The target was a ricin B lectin domain-containing protein from Orbiliaceae.

Target sequence: MPESGNTYKIVNHKNGTALDLSGSDGVSVTGWDSHDGDNQKWTLNEEDGLWVIINVATGKFLAPEGGDEGNSVVGGEEPFQWDIRNEGDDEGLWRIFVPHSHLNLDLDSQGEDDIPAGARVQLWGQWAGDNQVWRLEDA

Starting minibinder sequence: VDFSERSEDFSPEEREEALEDLRELLEKIRENLEKLRAGEEISSEYTSDDPYLERIYAAAKTEEKAERAEEKLEEMIEELQ

This is the structural model for those sequences.
Amino acid sequence: MPESGNTYKIVNHKNGTALDLSGSDGVSVTGWDSHDGDNQKWTLNEEDGLWVIINVATGKFLAPEGGDEGNSVVGGEEPFQWDIRNEGDDEGLWRIFVPHSHLNLDLDSQGEDDIPAGARVQLWGQWAGDNQVWRLEDA
Amino acid sequence: VDFSERSEDFSPEEREEALEDLRELLEKIRENLEKLRAGEEISSEYTSDDPYLERIYAAAKTEEKAERAEEKLEEMIEELQ
């Protein structure tokens, strides 16, 4: 499990891009080329077995825009509690779920085999795609 | 079929069934998308015994959401082929 109060880079297992809160609009969340900017750093705080994920640069919260498949995940003004689950038996791989749901963080391929930098992050029902699997790197 | 399992763990029969189901849903999403782009009401019928697929269909009722569903279904089909 991640440690409460620790700061991480959240890196997509499929293409290696880091979860990035856009410095331009302060709202858009994408998978971006990894760098050392605070907008790619997220503090994880545990609350009753769920996790609030807070952007270091802005203090905004990782949150969905809506509760259905295909809804974007953004930097929001209100905390949202995520259910972080280990991917199978792999200690270093994670999925990030809406609580009590099969919806999890999905890096949107937009129909492409290679997911380019700048791809939006969305909710989608869990499936075997590695674009729904994330690594947590100490930052 | 349990879509959360890796595709390599499907039997050949499970894989083919999953592909048929995904392709059927994709066809219905494309039919709806054509109507949504034309400003027409959705008239395509779709039902599935799989709640995973039913949920995808239920969410894809605007042009934007139907486009996202189309793209995702294409990705899932490509992965399973």

All structures and outcomes below are computed predictions, not measurements, and real binding may differ.

## Variant 1: R68E

R68, in the binder's third helix, hydrogen-bonded to the backbone of target G70 and lay against G70 and the like-charged R120. With R68E, the binder was predicted to bind far more weakly, and the starting design remained the running best. No reliable bound arrangement emerged. Although glutamate could in principle pair with target R120, arginine's reach and hydrogen-bond donation probably mattered more.

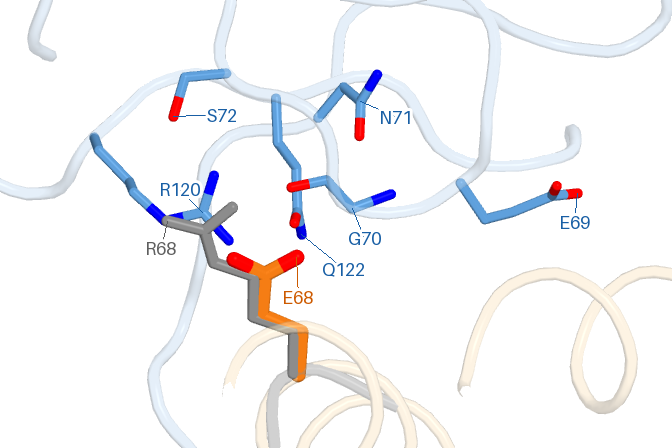
R68E overlaid on the earlier pose, with the old side chain gray, the new one orange and target residues, including G70 and R120, blue. Only one of the repeated predictions is pictured each time, with dashes for its possible hydrogen bonds; the discussion ignores those that don't recur across predictions.

## Variant 2: F3H

F3H changed a binder loop residue that only grazed target Q126, W127 and A128. Predicted binding was much weaker, and the edit was dropped. The variant could not be placed with confidence, an effect those slight contacts do not explain.

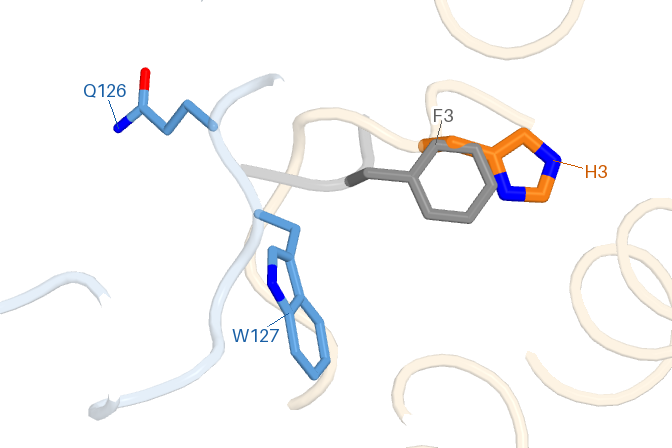
F3H overlaid on the earlier pose, beside target Q126 and W127.

## Variant 3: E78R

E78R reversed a charge in the binder's third helix, where glutamate sat near the similarly negative target D113. This variant was predicted to bind more tightly and became the running best. R78 rested against D113, formed a salt bridge with it and hydrogen-bonded to the backbone of target G111. Binder E79 also gained a salt bridge with target K14. Replacing repulsion with attraction probably accounted for the gain.

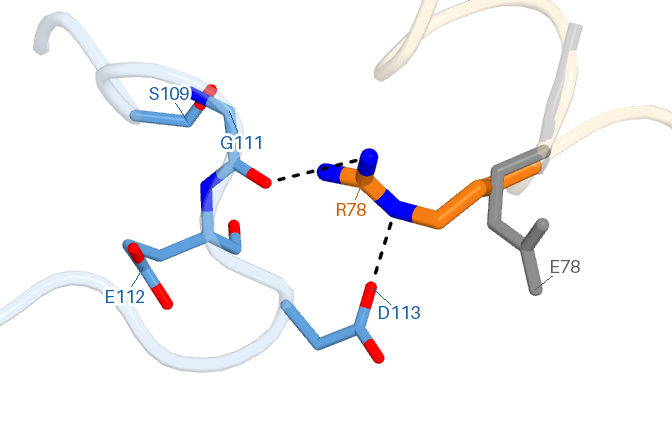
E78R beside target G111, E112 and D113.

## Variant 4: R55P

In the binder's second helix, R55 formed a salt bridge with target E69. R55P was predicted to bind far more weakly than the running best and was set aside. Its position on the target was uncertain. Proline removes the charge and tends to disrupt helices, and either effect could have been responsible.

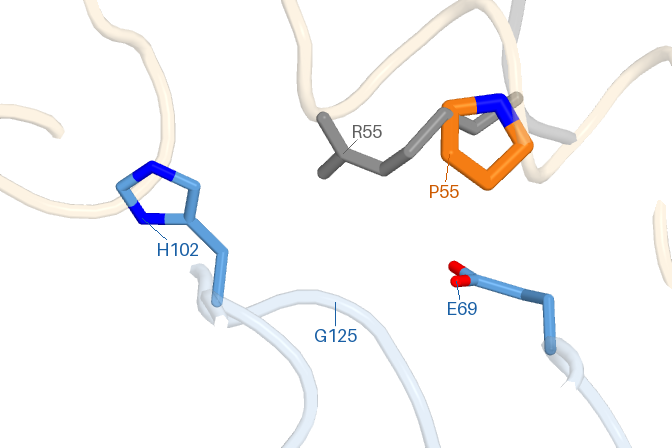
R55P with target E69, H102 and G125.

## Variant 5: Y52T

Binder Y52, also in the second helix, lay against target G125 and hydrogen-bonded to its backbone and to W124. Y52T greatly weakened predicted binding, so tyrosine stayed. No dependable complex was obtained. Threonine has a hydroxyl but was probably too short to reach the same partners or cover G125.

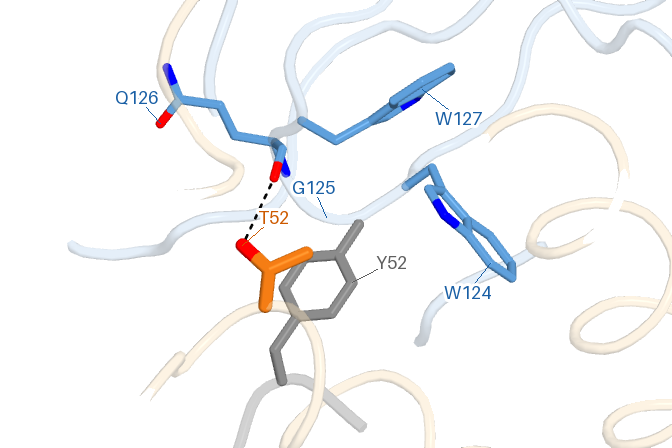
Y52T near target W124 and G125.

## Variant 6: F3N

F3N put a small amide in place of the binder loop phenylalanine that brushed target Q126, W127 and A128. The variant was predicted to bind much more weakly and was not kept. As with histidine, its placement was unresolved. The hydrophobic ring may have supported the binder's own structure, though the interface contacts cannot establish this.

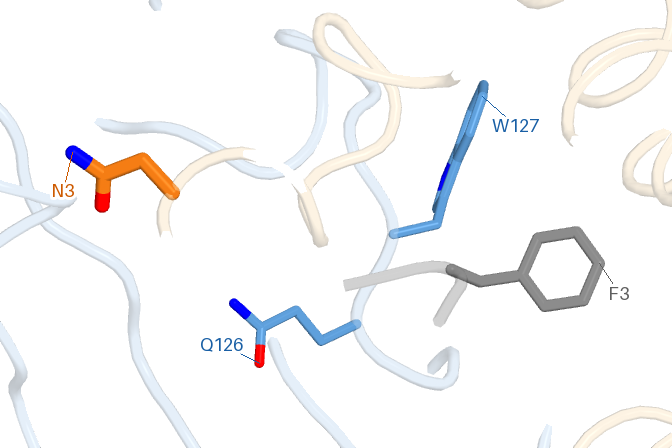
F3N overlaid on the earlier pose, near target Q126 and W127.

## Variant 7: Y52L

Y52L placed a purely hydrophobic side chain where the binder's tyrosine had hydrogen-bonded to target W124 and G125. Far weaker binding was predicted, leaving the running best unchanged. The variant had no well-defined binding mode. Hydrophobicity alone was apparently insufficient, since leucine offers neither a flat ring nor a hydroxyl.

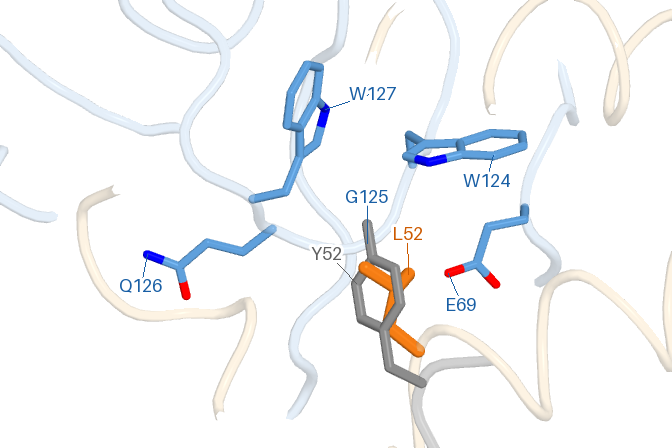
Y52L with target E69, W124 and G125.

## Variant 8: K72L

K72, in the binder's third helix, formed a salt bridge with target D106 and leaned on W124. K72L was predicted to bind far more weakly and was discarded. Its contacts could not be assigned reliably. Leucine can pack against an aromatic ring, but it presumably could not replace a slender chain that also placed an amino group beside D106.

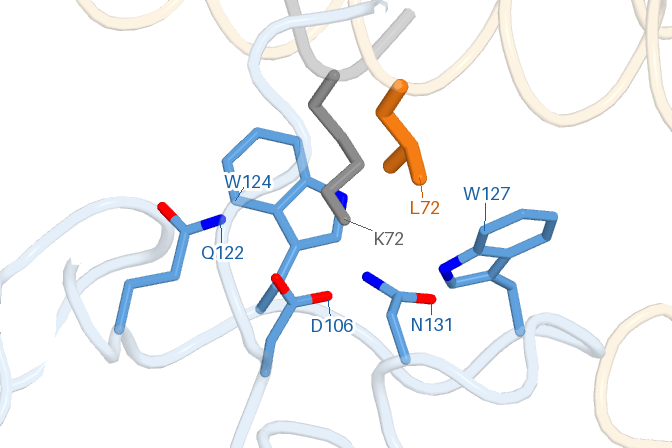
K72L near target D106 and W124.

## Variant 9: S7P

Binder S7, a loop residue, made only marginal contact with target A128. S7P tightened predicted binding and joined E78R in the running best. The proline now packed against A128. Its nonpolar ring likely suited alanine's methyl group, and its restricted backbone may have steadied the loop.

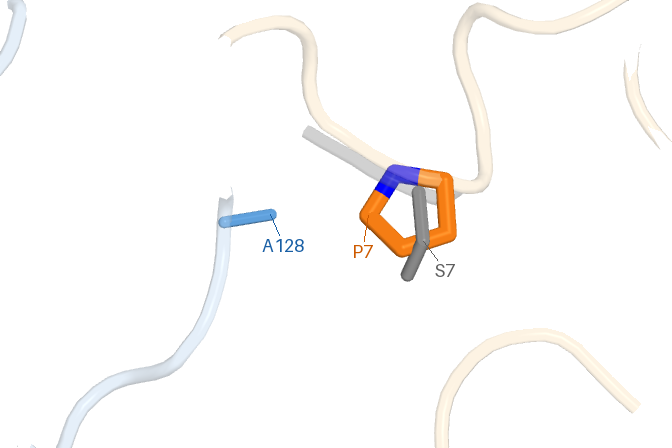
S7P beside target A128.

## Variant 10: Y52S

Y52S shortened the binder side chain that engaged target W124 and G125. This variant was predicted to bind much more weakly, and tyrosine was retained. No convincing pose was found. Together with threonine and leucine, serine suggested that the site needed a long, flat side chain with a polar tip, which none of the three supplied.

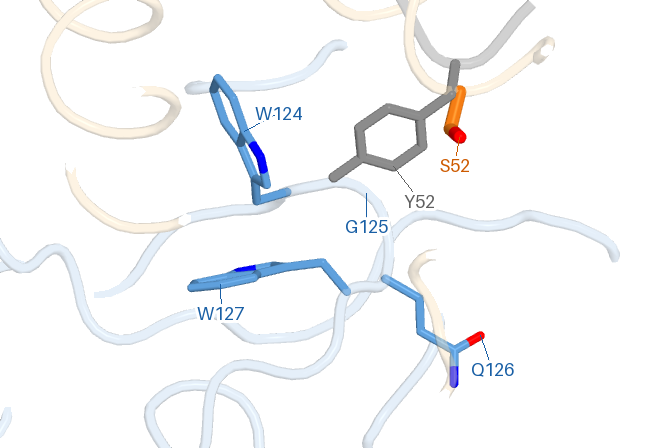
Y52S with target W124, G125, Q126 and W127.

## Variant 11: K72I

K72I replaced the binder lysine contacting target D106 and W124 with a branched, nonpolar residue. Predicted binding weakened sharply, and the running best stood. The complex was again poorly defined. Like leucine, isoleucine cannot form the salt bridge, and its branching may also have fitted badly.

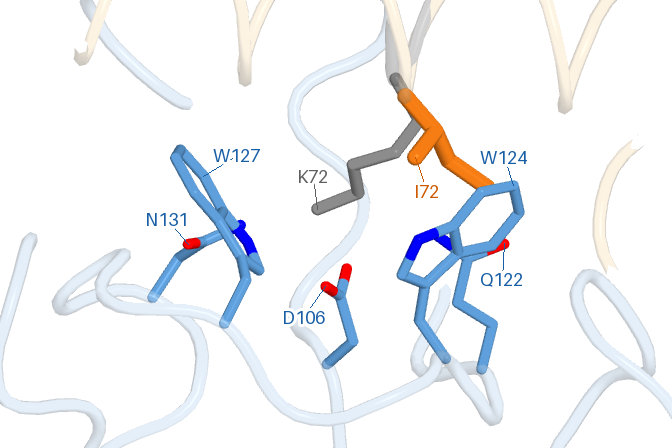
K72I overlaid on the earlier pose, near target D106 and W124.

## Variant 12: E75G

From the binder's third helix, E75 hydrogen-bonded to target S109 and N131 and touched W127. E75G was predicted to bind far more weakly and was not carried forward. Where it would sit was unclear. Removing the side chain probably cost both hydrogen bonds, and glycine may also have loosened the helix.

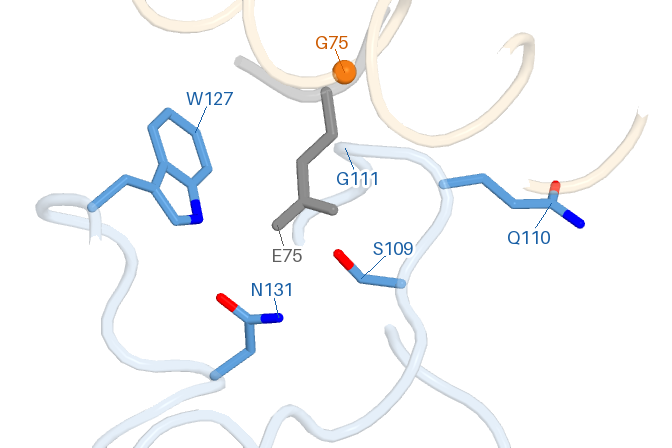
E75G with target S109, W127 and N131.

## Variant 13: E71D

Binder E71, in the third helix, rested on target Q110 near the like-charged D108. With E71D, the design was predicted to bind more tightly, and it became the running best, retaining S7P and E78R. Aspartate kept both neighbors, while binder Y52 lost its hydrogen bond to target W124 and binder E75 lost contact with target W127. These contacts do not explain the improvement.

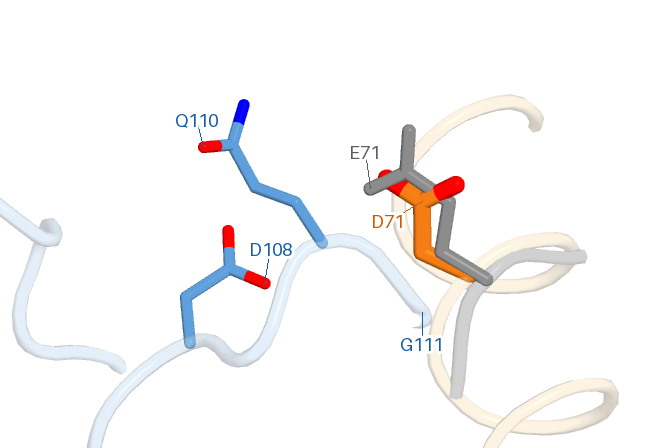
E71D beside target D108 and Q110.

## Variant 14: K65R

In the running best, K65 of the binder's third helix hydrogen-bonded to the backbone of target E69 and lay against G70. K65R was predicted to bind more weakly, so lysine stayed. Arginine kept the backbone bond and added one to target N71, but no longer packed against G70. Binder Y52 and E75 recovered their contacts with target W124 and W127, whereas binder R55 lost its hydrogen bond and packing with target H102. The losses at G70 and H102 may have outweighed the gains.

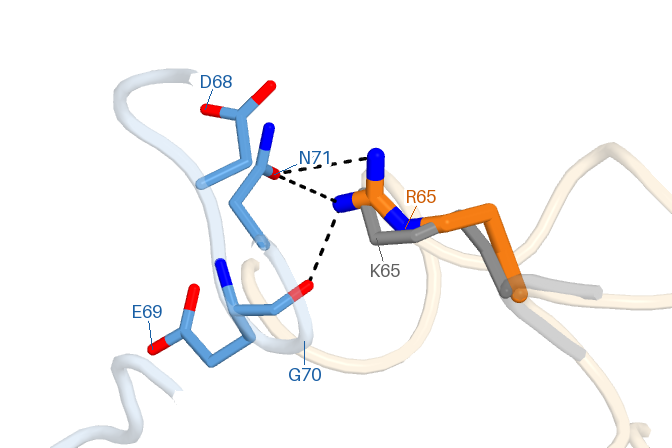
K65R near target E69, G70 and N71.

## Variant 15: K72R

K72R enlarged the positively charged binder residue contacting target D106 and W124. The prediction was for far weaker binding, and the edit was rejected. Arginine nevertheless kept both contacts and reached target W127, and binder Y52, K65 and E75 each gained a contact. However, binder P7 lost its packing with target A128, and binder R55 disengaged from target H102. The bulkier group may have shifted the binder, although the contacts do not readily explain so large an effect.

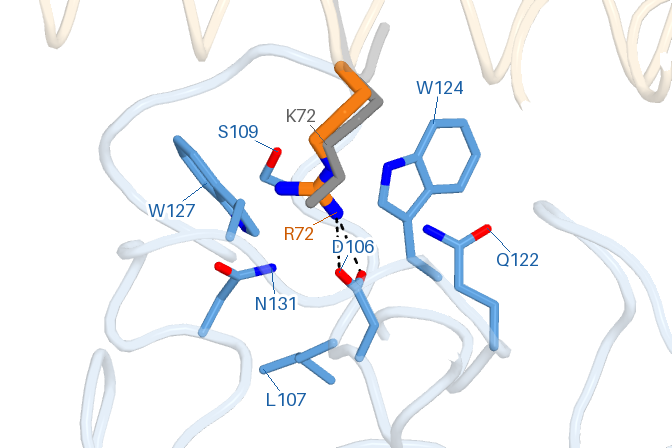
K72R with target D106, W124 and W127.

## Variant 16: M76V

M76, in the binder's third helix, lay against target W127. M76V was predicted to bind more weakly and was left out. Valine still touched W127, as binder E75 now did, and binder R6 gained a salt bridge with target D130. Binder P7, however, lost its packing with target A128, and binder Y52 its hydrogen bond to target G125. The shorter, branched side chain may have seated the helix less favorably.

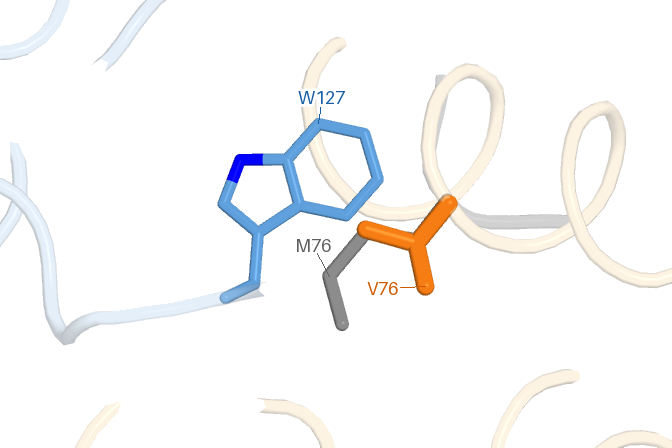
M76V beside target W127.

## Variant 17: E75S

E75S put a small hydroxyl side chain where the binder's glutamate hydrogen-bonded to target S109 and N131. Predicted binding was much weaker, and glutamate was retained. Serine kept the S109 bond and touched target G111 but lost N131. Binder Y52 regained its bond to target W124, binder K72 met target W127, and binder D71 no longer lay close to target D108. Binder P7 and A59 lost their packing with target A128 and E69, respectively. As with glycine, failure to span S109 and N131 was a plausible cause.

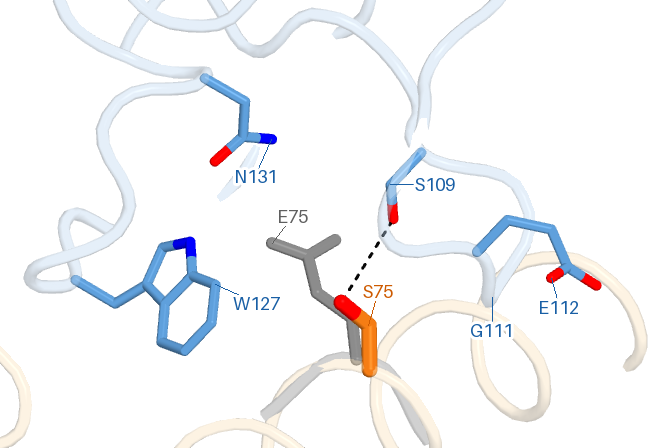
E75S near target S109, G111 and N131.

## The final design and the target's preferences

The best design overall carried S7P, E71D and E78R. It was predicted to bind far more tightly than the starting design, with a confidently modelled interface.

Final sequence: VDFSERPEDFSPEEREEALEDLRELLEKIRENLEKLRAGEEISSEYTSDDPYLERIYAAAKTEEKAERAEDKLEEMIRELQ

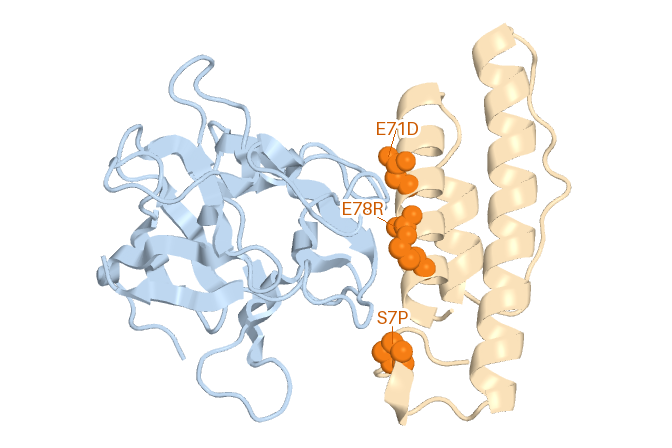
The final complex, with the target pale blue, the binder pale orange and the side chains changed by S7P, E71D and E78R as orange spheres.

The predictions favored an interface carried by the binder's second and third helices, with closely matched side chains around target W124 to W127. These were tyrosine at binder position 52 against target G125, lysine at 72 between target D106 and W124, glutamate at 75 spanning target S109 and N131, and methionine at 76 on target W127. Along the target loop containing E69 and G70, they favored the binder's long, basic R55, K65 and R68.

At the edges, the predictions preferred arginine at binder position 78 near target G111 and D113, although only its G111 backbone bond persisted in the final model, and proline at 7 against target A128. Aspartate at binder position 71 and phenylalanine at 3 were also preferred, for reasons the contacts left open.

The predictions disfavored shortening binder residues 52, 75 or 76, reversing the charge at 68, making 72 nonpolar or 3 polar, and placing proline at 55. Even arginine for lysine was unfavorable at 65 and especially at 72, suggesting that side-chain shape mattered alongside charge.